# Side-chain substitutions in a minibinder against a bacterial PAS fold protein

The starting design was a helical minibinder of 67 residues, modelled with its first and fourth helices against a bacterial PAS fold-containing protein. All structures and binding outcomes described here were computed, not measured.

Target sequence, possibly one domain of the protein: MSNDSIVRYRIDAEDNISFVDEGWFRFAEENDGTELMRPELLGQSLWDSITDPETCQIYQKIVSRVRQGKLARFNLRCDGPENRRWLEMKISAAPDGSVEFESRTIRVEDREPMALLSRKVPRSTDLLRICAWCNRMDVGFGFNDWIEVEDATQRLQLFELERLPQLTHGICEDCLESMTDTMDEMDA

Starting design: SKIKEFYKRILEKLRKEEDKKAAKEIYELAKKGDFEAAKKYMEDYVERTGAYQLFWRFMVDKFIKLN

Co-folded model of the target and the binder:
């Protein structure tokens, strides 16, 4: 019976971040995300914090549905260098048009440290895509081959590099289909 | 053919004419079965130009696998 970390945040009717809870700061601190602890975050558009256009578009479509009275629920990965983490996201709206995001850590598995996921490892200017939803790595370079970080490290022989590629978010075909199904279920 | 179809998709991803020329040379070498020459050409190209090593290794490996 694990139920440990819940993170809540809200956007107002104009999609500006209006509230973050103590769990938000705790999660940011535990995941080496000190930039997320700035008070300036409040009042900024949520969409400015989502750099991947496809991910941003999916969330905008979900928020639109939630404001129509629908409830969104889906799972995602948010791995750290030393663990796999499964999160459950729930999204709902209040009558005033504000929207609450609640993420809950539902499972954590320890694993060997993955330098590819560490913010402290030197990076080159090359980019490697990581799926924002399942955290698989794009080793197909756009030819639809996404695998777990442990397997990607071996496949790409990353231990041979002086500097690792930077990670940039994308969405794999499986997660795009899954999120499309989620939205279809919301519309049923 | 599968190797030719993959090559066409590679050309759609590449923007620089220099990259397209290098990909063509590698494709032709791999198609002839000159796999070591294809790898050598790729290695020299990446070193000379700073092209994205992981992508170019993926491309060469795929050309060889599909031959």
């Amino acid at each position: 019976m694990s139920n440990d970390s819940i993170v809540r945040y809200r956007i107002d009717a104009e999609d500006n971040i209006s509230f973050v809870d103590e769990g938000w700061f705790r999660f940011a601190e535990e995941n080496d995300g000190t930039e997320l602890m700035r008070p300036e975050l409040l009042g900024q558009s949520l969409w400015d914090s989502i750099t991947d256009p496809e991910t941003c578009q999916i969330y905008q479509k979900i928020v639109s549905r939630v404001r129509q009275g629908k409830l969104a629920r889906f799972n995602l990965r948010c791995d750290g260098p030393e663990n796999r983490r499964w999160l459950e996201m729930k999204i709902s709206a209040a009558p005033d048009g504000s929207v609450e995001f609640e993420s809950r850590t539902i499972r954590v598995e320890d694993r060997e440290p993955m330098a590819l996921l560490s913010r402290k490892v030197p990076r080159s200017t090359d980019l490697l895509r990581i799926c924002a939803w399942c955290n698989r790595m794009d080793v197909g370079f756009g030819f639809n081959d996404w695998i777990e970080v442990e397997d990607a490290t071996q496949r790409l022989q990353l231990f041979e590099l002086e500097r690792l590629p930077q990670l940039t978010h994308g969405i794999c075909e499986d997660c795009l289909e899954s999120m499309t199904d989620t939205m279809d279920e919301m519309d049923a | 053919s599968k190797i030719k179809e993959f090559y066409k998709r590679i050309l759609e991803k590449l923007r620089k004419e220099e990259d397209k020329k290098a990909a063509k040379e590698i494709y032709e070498l791999a198609k002839k079965g000159d796999f070591e020459a294809a790898k050598k050409y790729m290695e020299d190209y990446v070193e000379r130009t700073g092209a994205y090593q992981l992508f170019w290794r993926f491309m060469v490996d795929k050309f060889i696998k599909l031959n």

On binder helix 1, F6, R9, I10 and K13 gathered around target F143. On helix 4, L54, F55 and F58 met target F141, while R57 reached target Q157 and E160. Binder Y52, in the preceding loop, lay against target D126, L127 and F141. Throughout, residues numbered above 67 belong to the target, and the rest to the binder.

## F to V at position 55

The first mutant put valine in place of a ring that rested on target F141. Computed binding fell steeply, and no reliable bound arrangement emerged. Valine was probably too short to cover F141, and its branched side chain is also less suited to a helix.

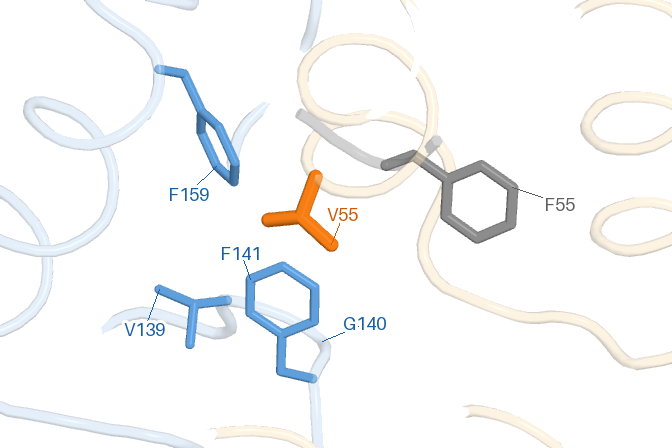
F to V at position 55 near target V139, G140, F141 and F159, with the old side chain gray, the new one orange and target residues blue. Dashes in these pictures mark polar contacts in a single prediction; a bond that most other predictions lack is treated as absent in the text.

## L to Y at position 54

L54, here replaced by tyrosine, sat among target F141, L156, L158, L161 and P165. The modelled interface deteriorated greatly. Tyrosine touched D126 instead of L161, while R57 lost its salt bridge to E160 and gained a hydrogen bond to the L156 backbone. The bulky, hydroxyl-tipped ring may have fitted this hydrophobic patch less well than leucine.

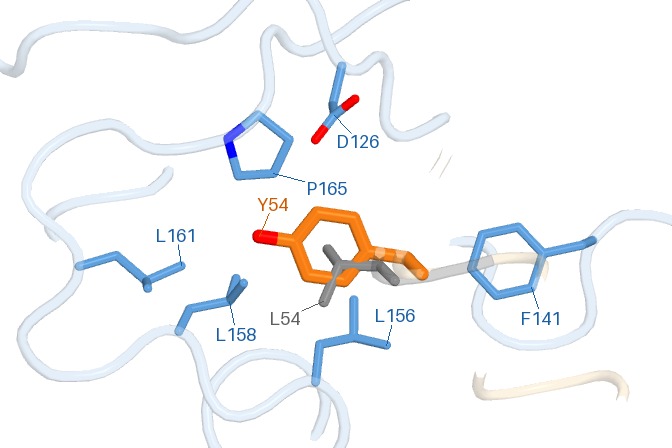
L to Y at position 54 among target D126, F141, L156, L158, L161 and P165.

## M to K at position 42

Lysine replaced M42, a helix 3 residue without lasting target contact. This was predicted to destabilize the complex severely, and the binder could not be placed with confidence. Interface contacts did not explain why, though a new charge might have disturbed the binder's own packing.

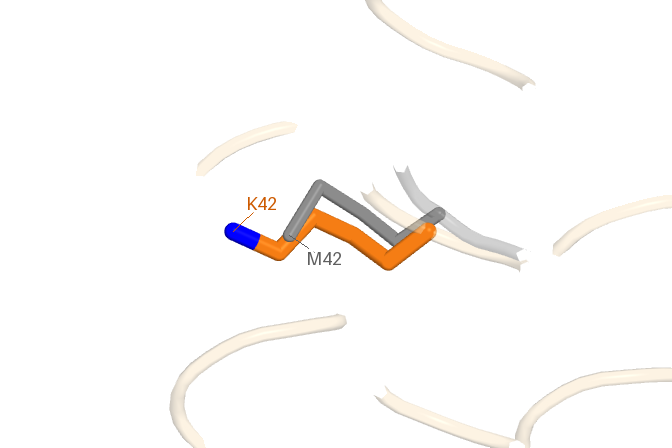
M to K at position 42, overlaid on the earlier pose, with no target residue close enough to draw.

## F to Y at position 6

This substitution added a hydroxyl to a ring that lay against target F143. It was predicted to impair binding heavily, leaving no dependable pose. One possible reason is the cost of burying a polar group without a hydrogen-bond partner.

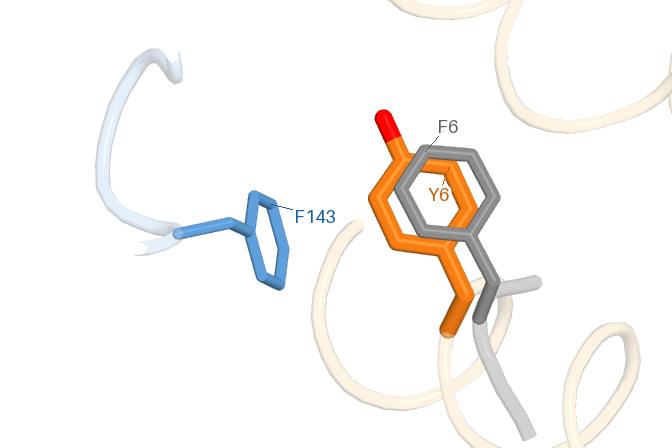
F to Y at position 6 beside target F143.

## Q to N at position 53 and F to V at position 58

Two helix 4 side chains were shortened together: Q53, which grazed target D126 and L161, and F58, which covered G140, F141 and F143. Computed binding dropped sharply, and the binder's placement became uncertain. Losing the ring seemed the likelier cause, but this mutant could not separate the two substitutions.

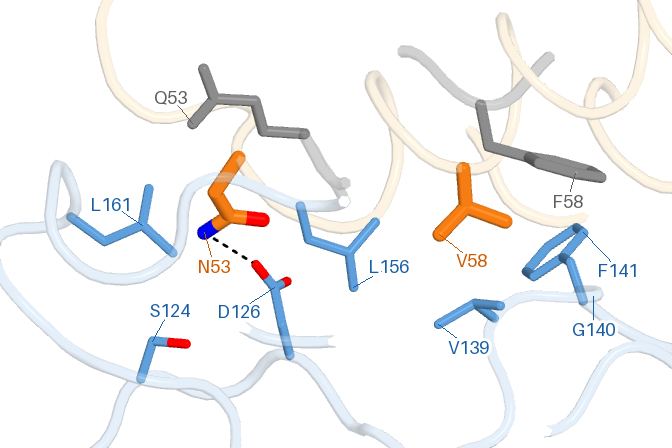
Q to N at position 53 and F to V at position 58, with target residues including D126, G140, F141 and L161.

## F to A at position 58

Here F58 alone changed, its ring over target G140, F141 and F143 cut back to a methyl group. The substitution was predicted to diminish binding greatly. No convincing complex formed in the model, suggesting that a side chain spanning both target phenylalanines was an important anchor.

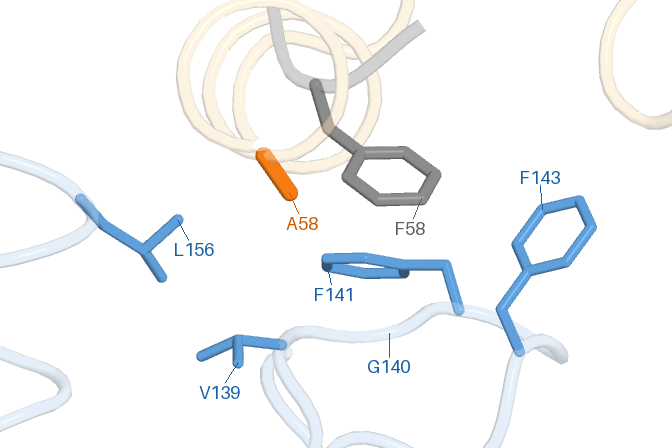
F to A at position 58 near target V139, G140, F141, F143 and L156.

## R to F at position 9

Phenylalanine replaced R9, which leaned on target F143. The modelled interface deteriorated. Although the new ring touched both G142 and F143, I10 and K13 lost their packing against F143, and L54 parted from F141. A rigid ring may have displaced neighbours that the flexible arginine accommodated.

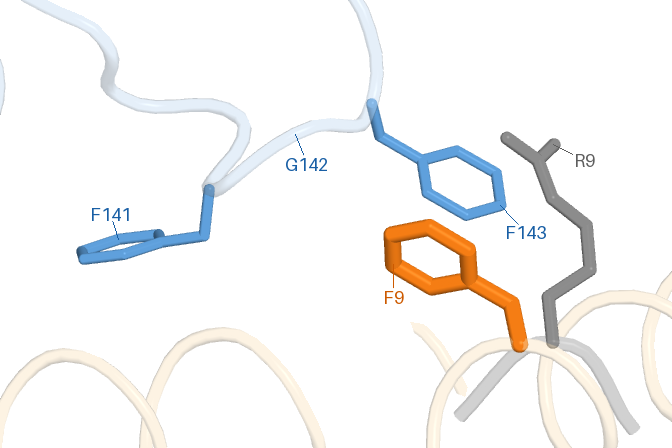
R to F at position 9 beside target F141, G142 and F143.

## K to E at position 13 and L to I at position 54

This mutant reversed the charge of K13, which hydrogen-bonded to the target F141 backbone and touched F143, and reshaped L54 within its hydrophobic patch. Computed binding went down. The binder shifted: E13 held no persistent contact, I54 missed L158, and I10 left F143. Glutamate cannot donate lysine's hydrogen bond, and isoleucine branches closer to the backbone than leucine, so either could have contributed.

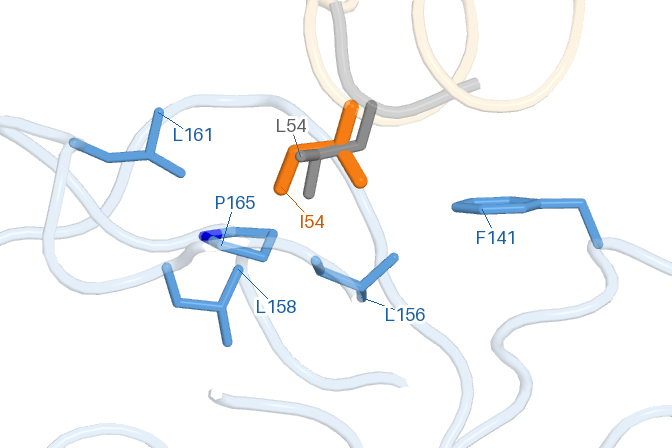
L to I at position 54 among target F141, L156, L158, L161 and P165.

## F to A at position 6 and L to E at position 54

Alanine replaced F6, a partner of target F143, and glutamate replaced L54, which faced F141 and the target leucines. Together they were predicted to destabilize the complex greatly, and no trustworthy pose remained. Removing a ring and pushing a charge into a nonpolar patch could each have been costly.

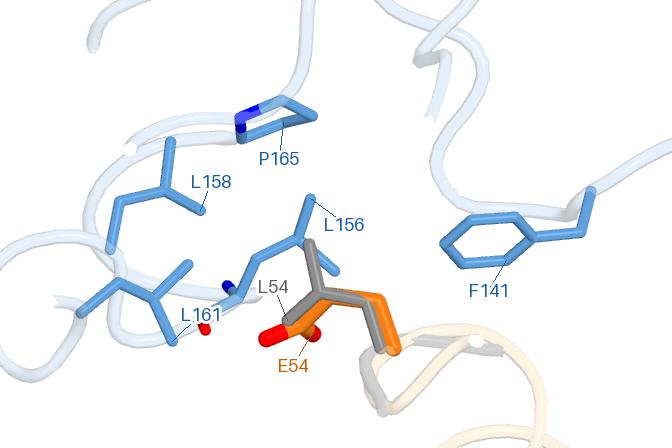
L to E at position 54, overlaid on the earlier pose, with target F141, L156, L158, L161 and P165.

## R to Y at position 57

R57 made a hydrogen bond to target Q157 and a salt bridge with E160. With tyrosine in its place, computed binding went far down and the binding mode was unresolved. Tyrosine presumably lacked the charge and flexible reach that suited these polar partners.

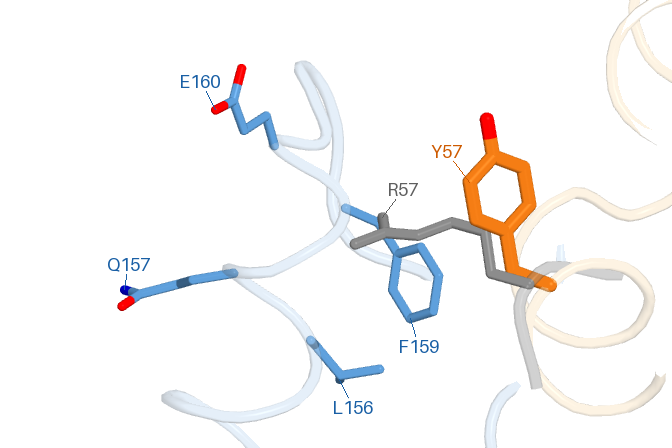
R to Y at position 57 near target L156, Q157, F159 and E160.

## F to H at position 55

Histidine offered a different ring where F55 met target F141. The substitution was predicted to impair binding severely, with no well-defined complex. Taken with the valine mutant, this suggested that the site needed both size and hydrophobicity, which a smaller, polar ring could not supply.

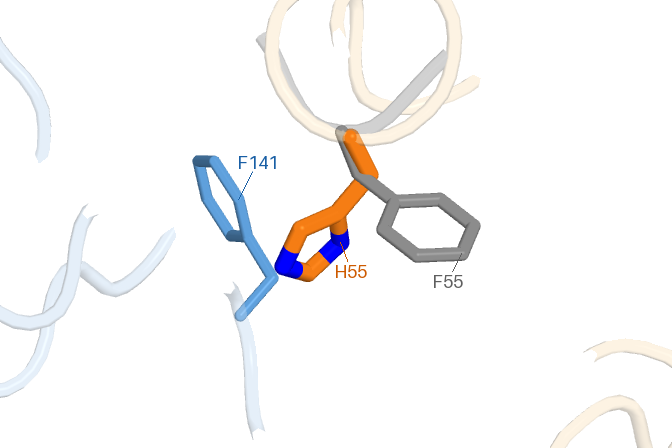
F to H at position 55, overlaid on the earlier pose, beside target F141.

## Y to P at position 52

Proline replaced the loop residue Y52, which touched target D126, L127 and F141 and hydrogen-bonded to the L127 backbone. The modelled interface improved, and this mutant succeeded the starting design as the running best.

P52 only brushed D126, but the backbones of Q53 and L54 now both hydrogen-bonded to that aspartate, and L54 also packed against it. Backbone NH groups in a helix's first turn lack partners within the helix and pair well with a carboxylate. Proline may have steadied the start of helix 4, or removing tyrosine may have let D126 approach.

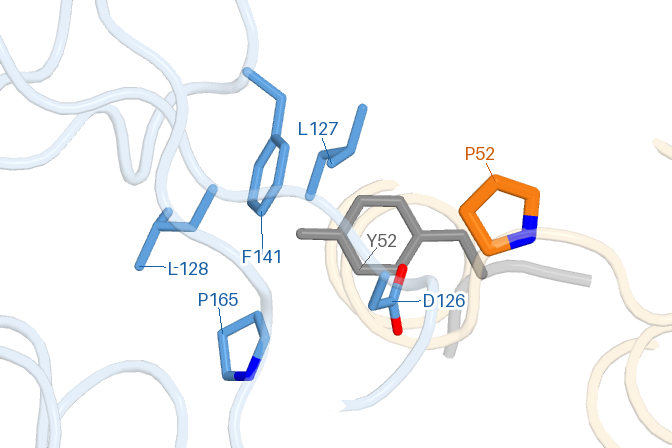
Y to P at position 52 near target D126, L127, L128, F141 and P165.

## K to L at position 8

With P52 carried forward, leucine replaced K8, a helix 1 residue with no regular target partner. Computed binding was essentially unchanged, and the substitution was not kept. Leucine did not engage the target either, probably because this position pointed away from it.

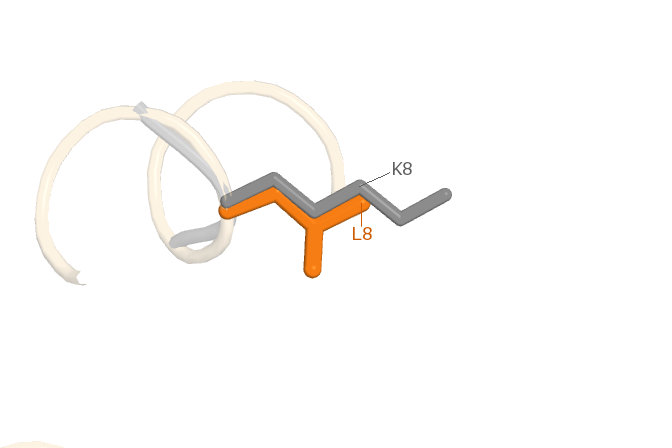
K to L at position 8, with no target residue near enough to show.

## Q to Y at position 53 and V to A at position 60

In the running best, Q53 bonded to target D126 through its backbone, while V60 had no sustained target contact. Changing them to tyrosine and alanine was predicted to boost binding, and both substitutions joined P52 in the new running best.

Y53 kept the backbone bond and added packing against L161, R57 gained a hydrogen bond to the L156 backbone, and A60 stayed off the interface. The ring plausibly extended coverage of the hydrophobic patch, but alanine also favors helices more than valine does, and neither substitution was tested alone.

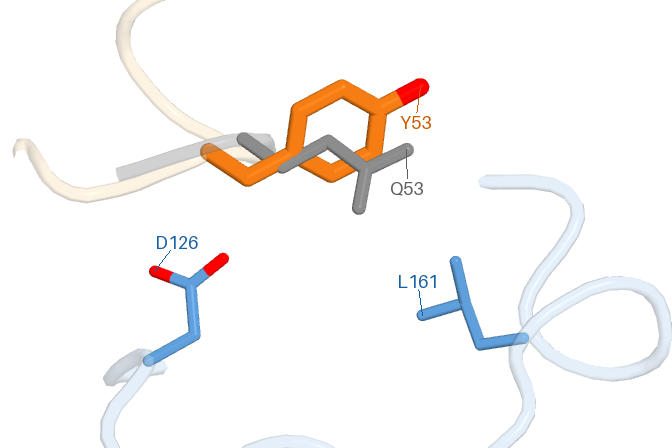
Q to Y at position 53 beside target D126 and L161.

## F to T at position 55

F55 still rested on target F141 when threonine took its place. Relative to the running best, computed binding plunged, and no credible pose was found. Small and polar, threonine probably left F141 poorly covered, a loss that the contacts gained nearby apparently could not offset.

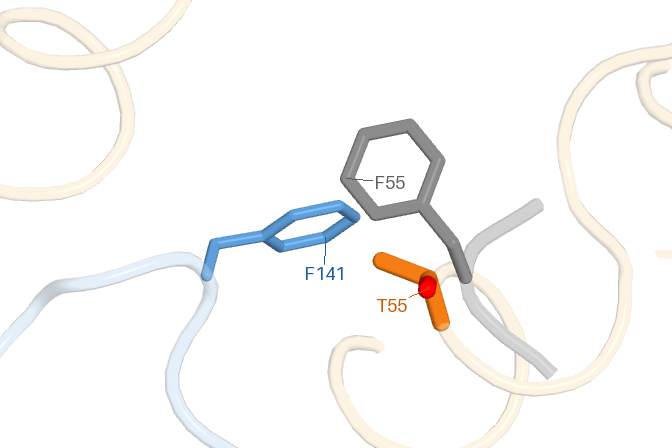
F to T at position 55 beside target F141.

## F to V at position 55 and R to F at position 57

This pair removed the ring facing target F141 and introduced one where R57 bonded to the L156 backbone. The modelled interface deteriorated drastically, leaving the binder without a clear placement. Both substitutions were plausible causes: valine had already been costly alone in the starting design, and phenylalanine's side chain cannot donate arginine's hydrogen bond.

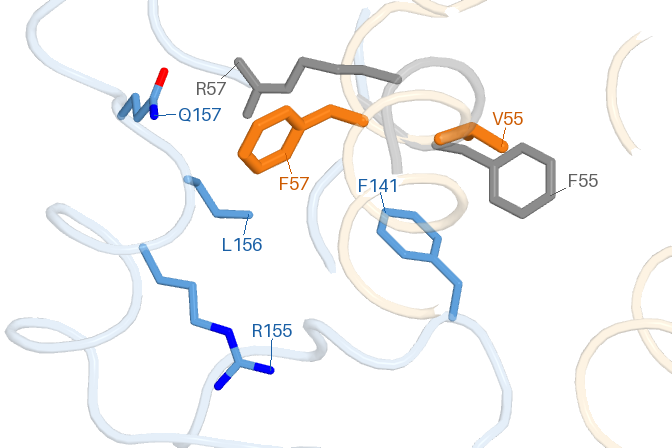
F to V at position 55 and R to F at position 57, with target F141, R155, L156 and Q157.

## K to A at position 32

Alanine replaced K32 on helix 2, which made no consistent contact with the target. Predicted binding held about level, so the running best stood. A32 likewise found no partner, suggesting that this side chain mattered little to the interface.

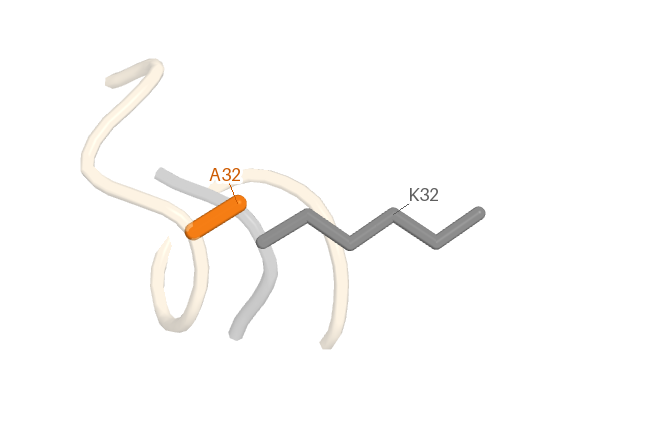
K to A at position 32, with no target residue within drawing range.

## What the predictions favor

The best design carried Y to P at position 52, Q to Y at position 53 and V to A at position 60. Its interface was modelled with confidence, and its computed binding was far above that of the start.

Final design: SKIKEFYKRILEKLRKEEDKKAAKEIYELAKKGDFEAAKKYMEDYVERTGAPYLFWRFMADKFIKLN

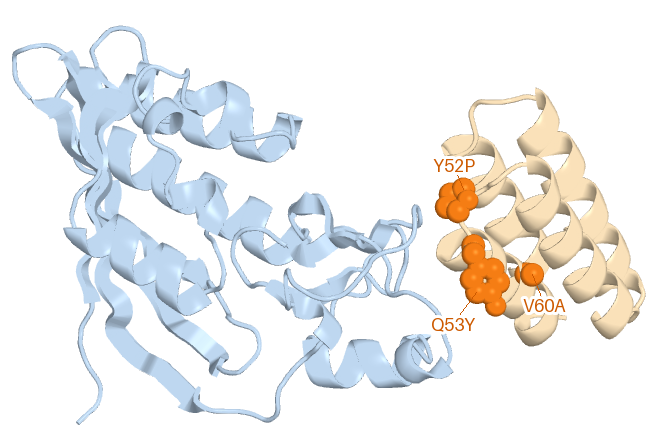
The whole final complex, with the target pale blue, the binder pale orange and side chains that differ from the start as orange spheres.

The predictions favor a binder that encloses the target's loop phenylalanines, F141 and F143. That calls for phenylalanine at binder positions 6, 55 and 58, supported by R9, I10 and K13. Leucine is preferred at 54, against target F141, L158 and P165, and a long hydrogen-bond donor, arginine, at 57. Proline at 52 appears to let the start of helix 4 offer its backbone to target D126. Tyrosine at 53 reaches target L161, though its predicted benefit was seen only alongside alanine at 60.

The same predictions argue against smaller or more polar replacements for the binder's interface phenylalanines, against aromatic rings at 9, 54 or 57, and against lysine at 42, even though that position lay outside the interface.